# Side-chain choices in a minibinder for a Chloroflexota histidine phosphatase family protein

A methionine sits amid the site considered here, on a helix of a histidine phosphatase family protein from Chloroflexota. Polar residues surround it, and a leucine-, methionine- and isoleucine-bearing stretch near the C-terminus lies alongside. All structures here are predictions, and every verdict on binding is computed from them rather than measured.

Target sequence: MQTRLTLVRHGQTEWNATGKWQGHAAVPLDDVGHMQAQALAQHLTTWNIHRMYCSDLSRCIQTAQYIKEALELDFIIDNRLREIDVGEWQGLTEQEVRAWDAERFAQVMANPFNVRRPGGESFNDHSARVSPAIIEYVKNHQGEHLLVVTHGGTIHAIVRGVLRMEVPADKRQIPNTSLTDIIFDADKNEWRLVSAGLIPHLELTEMILPTRVANPELK

Starting sequence of the 68-residue minibinder: SKEFEETYKKMPPELQELYIFFKEFLLKKYGDLAVEFAEKRLMEMNPEEQEEFMKKILGEEYEEFKRR

The predicted pose of the binder on its target:
């Protein structure tokens, strides 16, 4: 019996557009993010989604609300799905952190799995927080298709902590509202990454949307 | 939108027909916010630019419009 999870990165925020670390900040969707979330919701109307879970941060809730309305499917809020806590780097660009906090930035970049962002989390802290949630979801919803509305860093943390893999290098940048599919096969007790970072609902609107900025939370 | 209404009225009849087809395509596939974004772009364009913009977004669907 297979349980499928589709991991969704929330829609664009002003801080995504300007390359700022968001972490646990309550930054809402911008106008592009709202359009992305609506387009995603329209695409998902042909899918058979049984359950939806959502990070408690406002950008995820706003994204999930479009899906809730289009599919008539409620969502369960779970704060374990939050983005990596970036601590003192919240609201700063990489350039600002390099200028202000160069030594600690270098320490984190040298060992991001064990060294915490100042006042925040390491990659290992993040995976340890989110992995139990994913395992609980598949245990409680065997044979179902689950939607998980979360963050770019959290999708990486899930793939690392639950699947014990890395997202393929050519898919490392997980676009806003993208779809990443993972499957748990209960008969084999195995996880599989099916696809990462797909945006079928945005293929024609790229001419309308601004160019995406690299996600700083992946560092 | 109200702001787009003047732009639409200024379009030649054939371009107005293309816009109606284009709007229906966007609504069905992406939703009304995509229409709002496209209308803002169209308001900044002359008729030749408007036609090229809509044709490019429609892609293969433009051939369906031409058959009508």
């Amino acid at each position: 019996m297979q349980t499928r999870l589709t991991l969704v990165r929330h829609g664009q925020t002003e801080w995504n557009a300007t390359g700022k670390w968001q972490g646990h900040a309550a930054v809402p969707l911008d106008d592009v993010g709202h359009m992305q979330a609506q387009a995603l919701a329209q695409h998902l109307t042909t899918w058979n989604i049984h359950r939806m879970y959502c990070s408690d941060l406002s950008r995820c809730i706003q994204t999930a609300q479009y899906i809730k309305e289009a599919l008539e499917l409620d969502f369960i809020i779970d704060n374990r799905l939050r983005e990596i806590d970036v601590g003192e780097w919240q609201g700063l660009t990489e350039q600002e952190v390099r200028a202000w906090d160069a030594e600690r930035f270098a320490q984190v970049m040298a060992n991001p799995f064990n060294v915490r962002r100042p006042g925040g989390e390491s990659f290992n802290d993040h995976s340890a927080r989110v992995s139990p949630a994913i395992i609980e979801y598949v245990k409680n919803h065997q044979g179902e298709h689950l939607l998980v509305v979360t963050h770019g860093g959290t999708i990486h943390a899930i793939v690392r902590g639950v699947l014990r893999m890395e997202v393929p290098a050519d898919k490392r940048q997980i676009p806003n509202t993208s779809l990443t599919d993972i499957i748990f096969d209960a008969d084999k007790n195995e996880w599989r990454l099916v696809s990462a970072g797909l945006i079928p609902h945005l293929e024609l609107t790229e001419m309308i949307l601004p160019t995406r900025v690299a996600n700083p939370e992946l560092k | 939108s109200k702001e787009f209404e003047e732009t639409y009225k200024k379009m030649p009849p054939e371009l107005q027909e293309l816009y109606i087809f284009f709007k229906e395509f966007l609504l069905k596939k992406y939703g009304d916010l995509a229409v709002e974004f496209a209308e803002k772009r169209l308001m900044e364009m002359n008729p030749e630019e408007q036609e090229e913009f809509m044709k490019k977004i429609l892609g293969e669907e433009y051939e369906e419009f031409k058959r009508r």

Initially, the binder's second helix rests Phe25 and Tyr30 against target Leu204. Its third helix lays Leu33, Ala34 and Phe37 over target Met35, and its fourth brings Ile57 to target Met207 and Ile208. Each candidate is built from and compared with the parent sequence, meaning the best design so far.

## 1. L33Y/R41A

L33Y/R41A, in the binder's third helix, is predicted to impair binding. In the parent sequence, Leu33 lies against target His34, Met35 and Gln38, with a backbone hydrogen bond to Gln38, while Arg41 has no lasting contact. The candidate cannot be placed reliably, so neither the added ring nor the lost charge can be singled out.

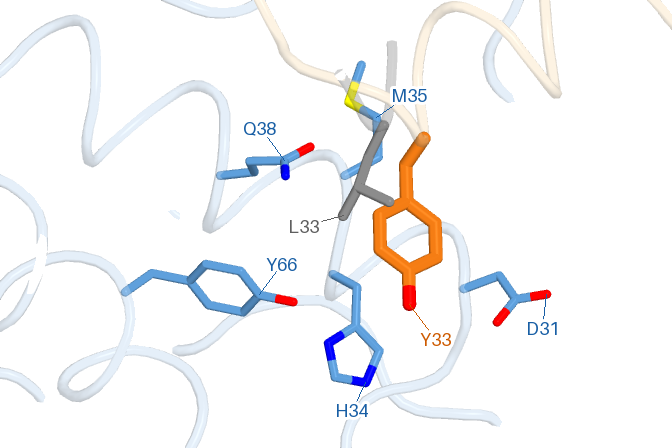
L33Y near target His34, Met35 and Gln38, with the old side chain gray, the new one orange and target residues blue. Only one of the repeated predictions is pictured each time, with dashes for its possible hydrogen bonds; some don't hold up in repeat predictions, and the text doesn't count them.

## 2. L33Y/I57V

The pair L33Y/I57V scores below the parent sequence. Valine shortens the side chain that meets target Met207 and Ile208, and the binding position again becomes uncertain. Tyr33 is common to both candidates, which suggests it fits these surroundings poorly, although it has not been tested alone.

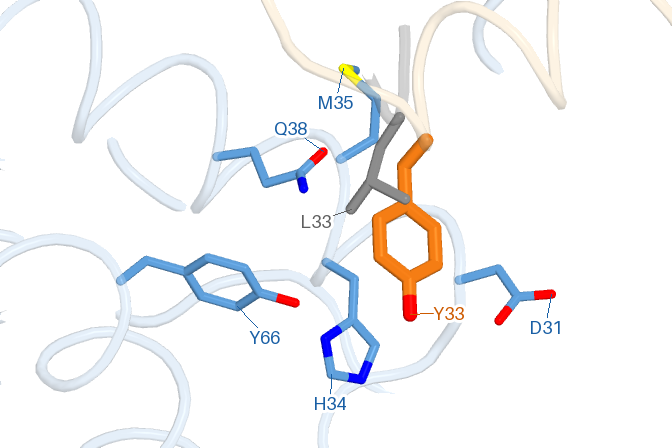
L33Y beside target Asp31, His34, Met35 and Gln38.

## 3. L33F/F37S

L33F/F37S is predicted to impair binding severely. Binder Phe37 normally covers target Asp31, Val32, Met35 and Ile208, a largely nonpolar surface that a small, polar serine could hardly span. That loss plausibly explains why no dependable arrangement emerges, but the new ring at 33 may contribute.

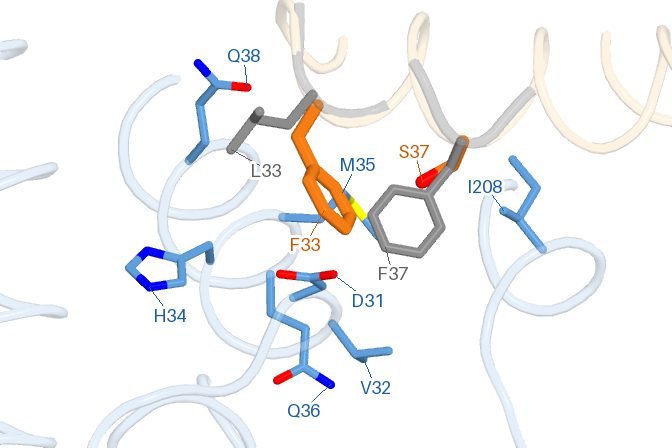
L33F/F37S laid onto the earlier pose, with target Val32, Met35, Gln38 and Ile208.

## 4. I57A

With I57A, the candidate scores about level with the parent sequence. Isoleucine's packing against target Met207 and Ile208 gives way to alanine grazing Leu204 and Met207, and binder Lys29 loses its salt bridge to target Glu203. Neither interaction appears essential, and Ile57 is retained.

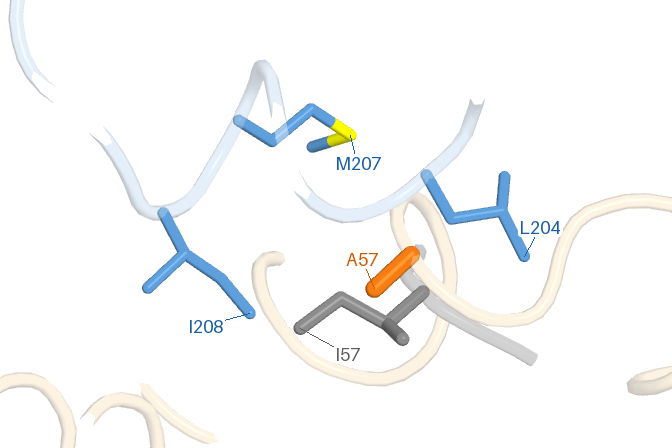
I57A near target Leu204, Met207 and Ile208.

## 5. F37R/I57Y

F37R/I57Y scores far below the parent sequence. Both original side chains touch target Ile208, and their replacements leave the complex poorly defined. Arginine brings charge to a mostly hydrophobic patch, while tyrosine needs more room than isoleucine; either could be responsible.

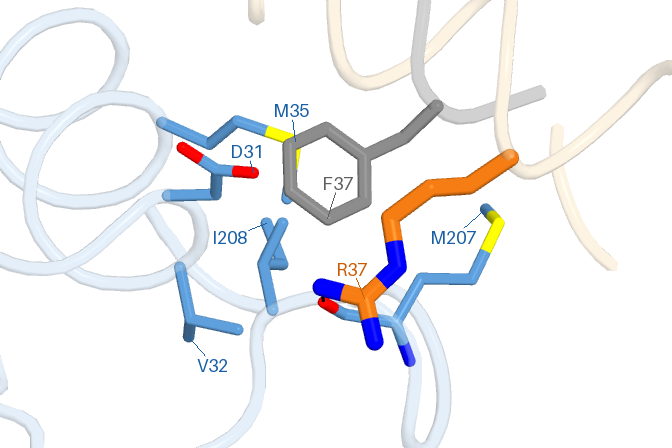
F37R facing target Asp31, Val32, Met35 and Ile208.

## 6. E36K

The charge reversal E36K leaves predicted binding essentially unchanged. Neither glutamate nor lysine at this third-helix position holds a persistent contact with the target, which probably explains the indifference. The parent sequence stays as it is.

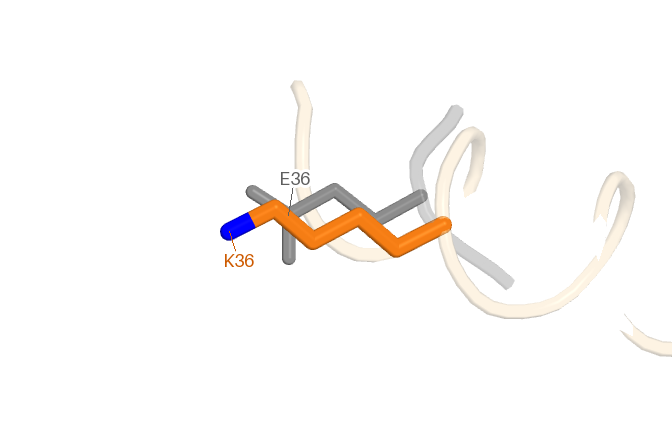
E36K, with no target residue close enough to be drawn.

## 7. Y30L/I57Y

A large drop in predicted binding follows Y30L/I57Y. Binder Tyr30 had packed against target Ala39, His201 and Leu204, and the candidate finds no trustworthy placement. Tyr57 has now appeared in two sharply lower-scoring pairs, making its bulk a suspect, so this result says little about leucine at 30 alone.

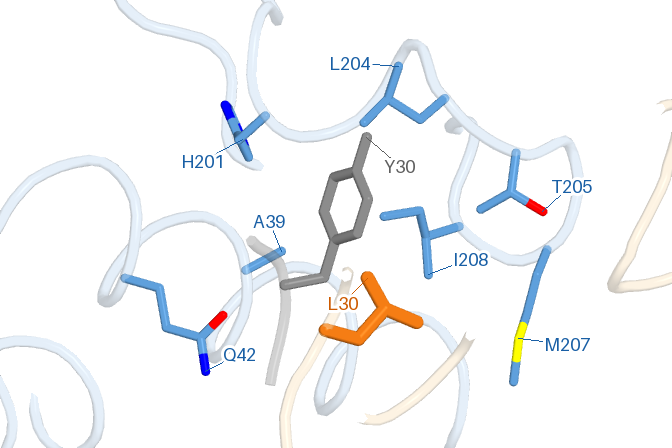
Y30L among target Ala39, His201 and Leu204.

## 8. L33V

L33V is predicted to improve binding, and this candidate becomes the parent sequence. The shorter, branched side chain keeps target Met35 but exchanges His34 and Gln38 for Asp31 and Val32. Elsewhere, binder Leu26 reaches target Ile208, Lys29 meets Leu204, and Tyr30 gains Met35 while giving up its packing on His201.

The Lys29 salt bridge disappears, as do the backbone hydrogen bonds from binder positions 32 and 33 to target Gln38. The binder seems to reseat itself, with new nonpolar packing outweighing the polar losses.

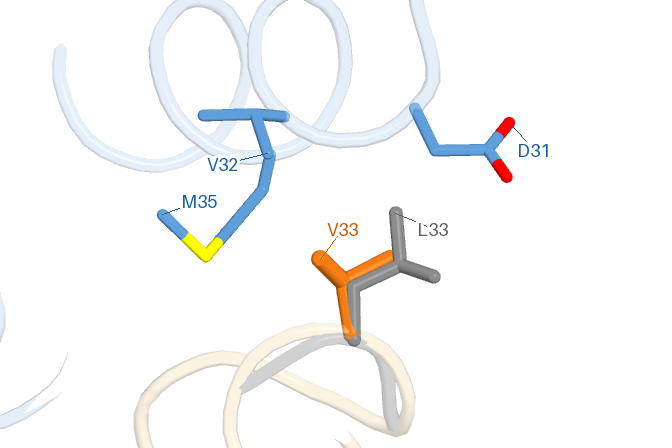
L33V near target Asp31, Val32 and Met35, with the old binder laid onto the new pose.

## 9. F37L

On its own, F37L is predicted to impair binding greatly. In the current parent sequence, Phe37 lies against target Val32, Leu209 and Pro210; with leucine, the docking becomes uncertain. Because leucine is also hydrophobic, the position apparently needs the size or flat face of the ring.

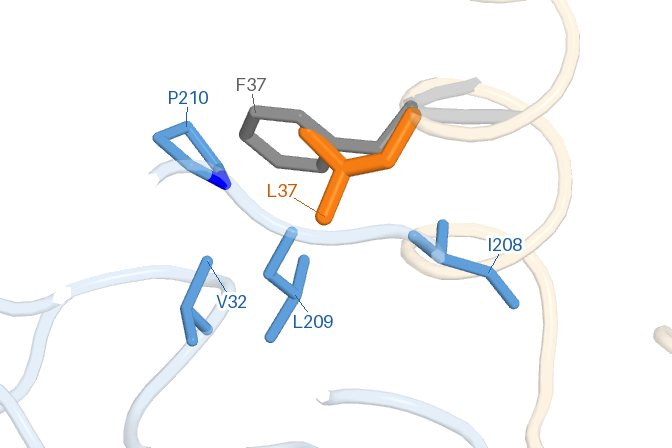
F37L laid onto the earlier pose, beside target Val32, Leu209 and Pro210.

## 10. V33Y/M45L

V33Y/M45L falls far below the parent sequence in score, without a reliable bound structure. Val33 had nestled against target Asp31, Val32 and Met35, whereas Met45, in a binder loop, had no regular contact. Tyrosine may be too large for the seating that valine allows, though an indirect effect of Leu45 remains possible.

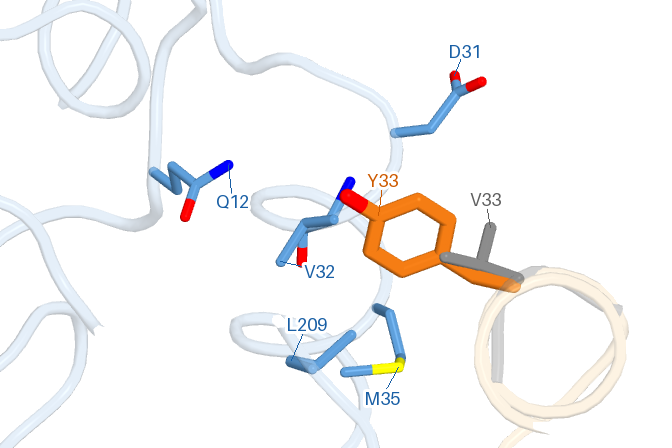
V33Y laid onto the earlier pose, near target Asp31, Val32 and Met35.

## 11. Y30I/E36K

Y30I/E36K scores above the parent sequence, and both substitutions are carried forward. Tyr30 had touched target Met35, Ala39, Leu204 and Thr205 and hydrogen-bonded to the His201 backbone. The more compact Ile30 fits against Gln38, Ala39 and Leu204. Binder Asp32 and the Val33 backbone now hydrogen-bond to target Gln38, and Val33 moves off Asp31 and Val32 toward that glutamine.

Lys36 still has no stable partner and was neutral earlier. Ile30 is therefore the likelier cause, perhaps by letting the binder settle against Gln38, but it is not isolated here.

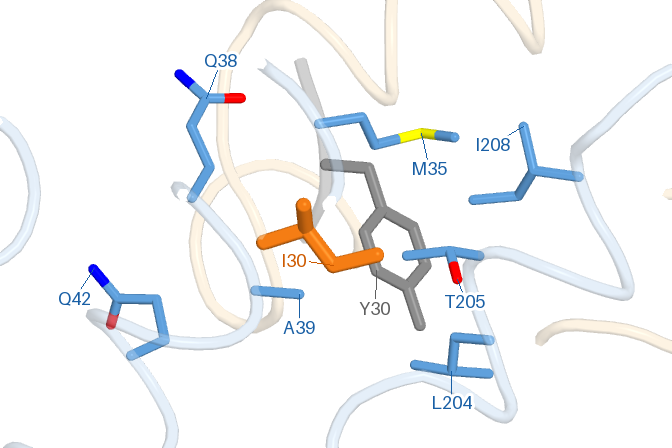
Y30I with target Met35, Gln38, Ala39 and Leu204.

## 12. I57V

I57V makes little difference to predicted binding and is not kept. Valine still touches target Met207 but no longer reaches Ile208. As with alanine, trimming this side chain is tolerated, suggesting that it lies at a forgiving edge of the interface.

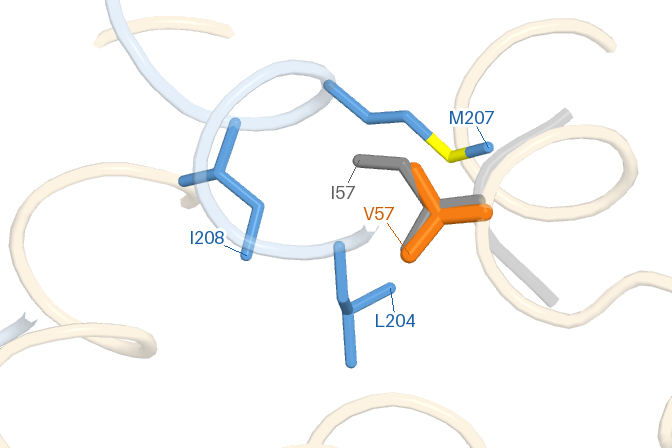
I57V beside target Leu204, Met207 and Ile208.

## 13. K28N/I30Q

K28N/I30Q, in the binder's second helix, is predicted to impair binding heavily. Lys28 only brushes target Gln42, whereas Ile30 is seated against Gln38, Ala39 and Leu204. A polar amide in that partly hydrophobic spot is the more plausible reason for the ill-defined complex, although the substitutions are not separated.

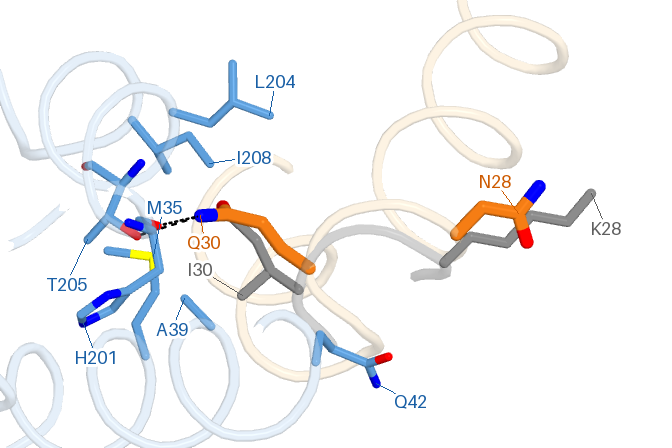
I30Q/K28N near target Ala39, Gln42 and Leu204.

## 14. K29Y/I30S/G31T

The triple substitution K29Y/I30S/G31T scores far below the parent sequence and yields no convincing placement. It alters Lys29 and Ile30, both in contact with target Leu204, and the loop residue Gly31, which skims target Gln38. Serine removes nonpolar bulk, and threonine may restrict a turn that glycine permits. The individual effects remain unknown.

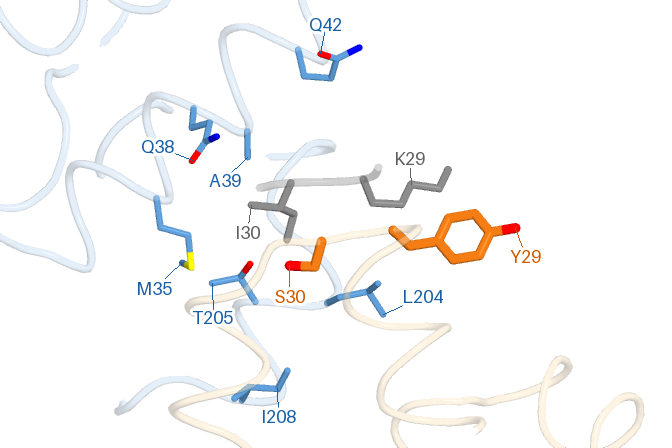
I30S/K29Y with target Gln38, Ala39 and Leu204.

## 15. A34M

Predicted binding suffers greatly with A34M. The methyl group of binder Ala34 sits directly against target Met35, and with methionine in its place the complex is no longer modelled with confidence. The longer side chain probably lacks room and holds the helices apart.

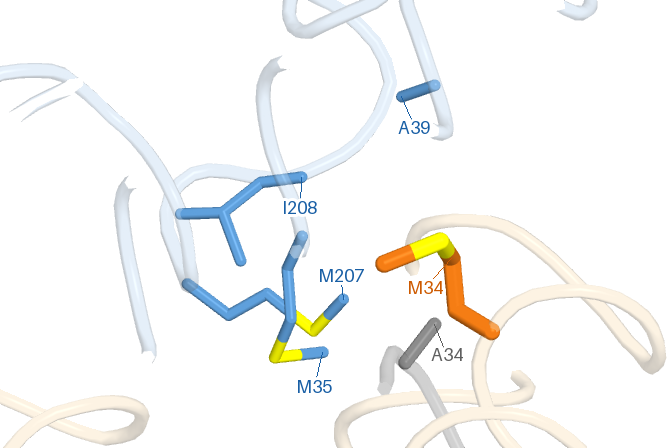
A34M facing target Met35, Ala39, Met207 and Ile208.

## 16. A34V/K56P

A34V/K56P scores below the parent sequence. Val34 keeps the contact with target Met35, and Pro56, like lysine, only skirts target Met207, so the contacts do not explain the decline. Valine may crowd a tight spot, or proline, which lacks a backbone NH, may disturb the binder's fourth helix.

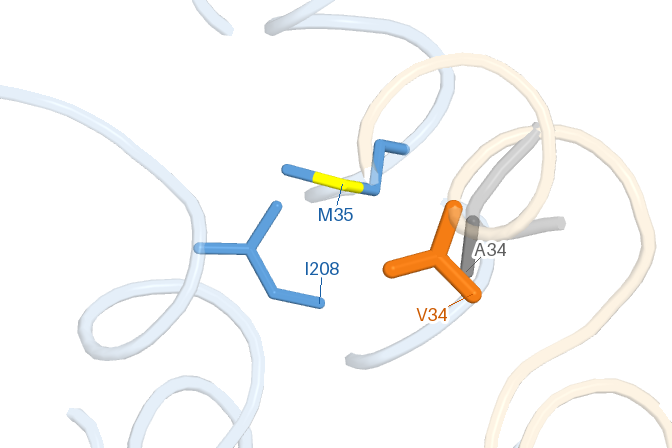
A34V beside target Met35 and Ile208.

## 17. V33Y/R41A/M45L

V33Y/R41A/M45L is predicted to improve binding greatly, and all three substitutions are kept. Tyr33 preserves valine's packing on target Met35 and Gln38 and the backbone hydrogen bond to Gln38, while extending to Asp31 and His34. Arg41 had hydrogen-bonded to the backbone of target Ile208 and Leu209 and rested on Pro210; Ala41 merely grazes Ile208. Position 45 still makes no sustained contact.

Tyr33 scored poorly with Ala41 in candidate 1 and with Leu45 in candidate 10, both before Ile30 and Lys36 were adopted. The ring may need the seating those residues provide, or the three substitutions may work only together. None can take sole credit.

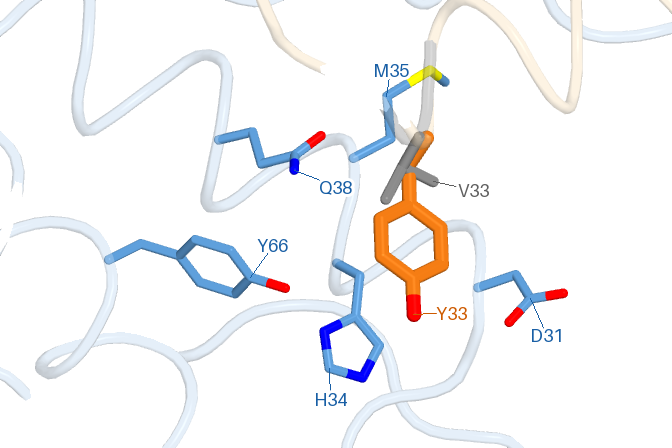
V33Y against target Asp31, His34, Met35 and Gln38.

## The resulting design

Candidate 17 is the best overall, scoring far above the start with a confidently predicted interface. Relative to the starting sequence, it carries Y30I/L33Y/E36K/R41A/M45L. In this model, binder Lys36 also forms a salt bridge with target Asp31.

Final sequence: SKEFEETYKKMPPELQELYIFFKEFLLKKIGDYAVKFAEKALMELNPEEQEEFMKKILGEEYEEFKRR

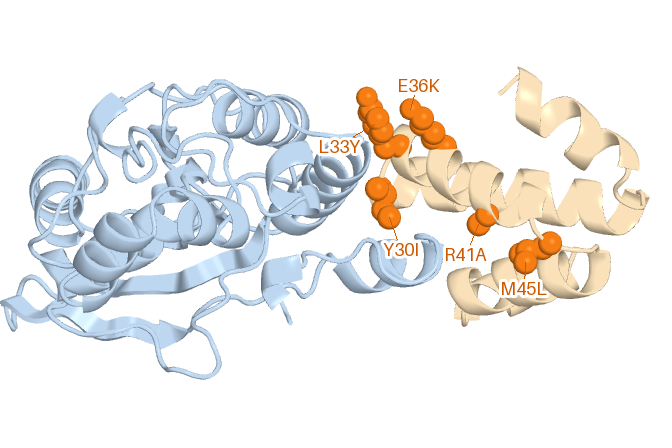
The whole final complex, with the target pale blue, the binder pale orange and side chains that differ from the start as orange spheres.

## What the predictions favor against this target

The predictions favor covering target Met35 with side chains of contrasting size: a small alanine at binder position 34, a phenylalanine at 37 that also reaches target Val32 and Leu209, and a tyrosine at 33. That tyrosine is favored only in the company of Ile30, Lys36, Ala41 and Leu45; in the starting background, valine is the preferred choice.

At binder position 30, the models favor a compact hydrophobic isoleucine against target Ala39 and Leu204, with Phe25 and Lys29 also resting on Leu204. Hydrogen bonds to target Gln38, from binder Asp32 and the backbone at 33, complete the core. Position 57, beside target Met207, accepts smaller aliphatic residues.

The clearest things to avoid are losing the ring at 37 and placing a long side chain at 34. Polar residues at 30, tyrosine at 57 and proline at 56 also look unfavorable, though each was tested only alongside other substitutions.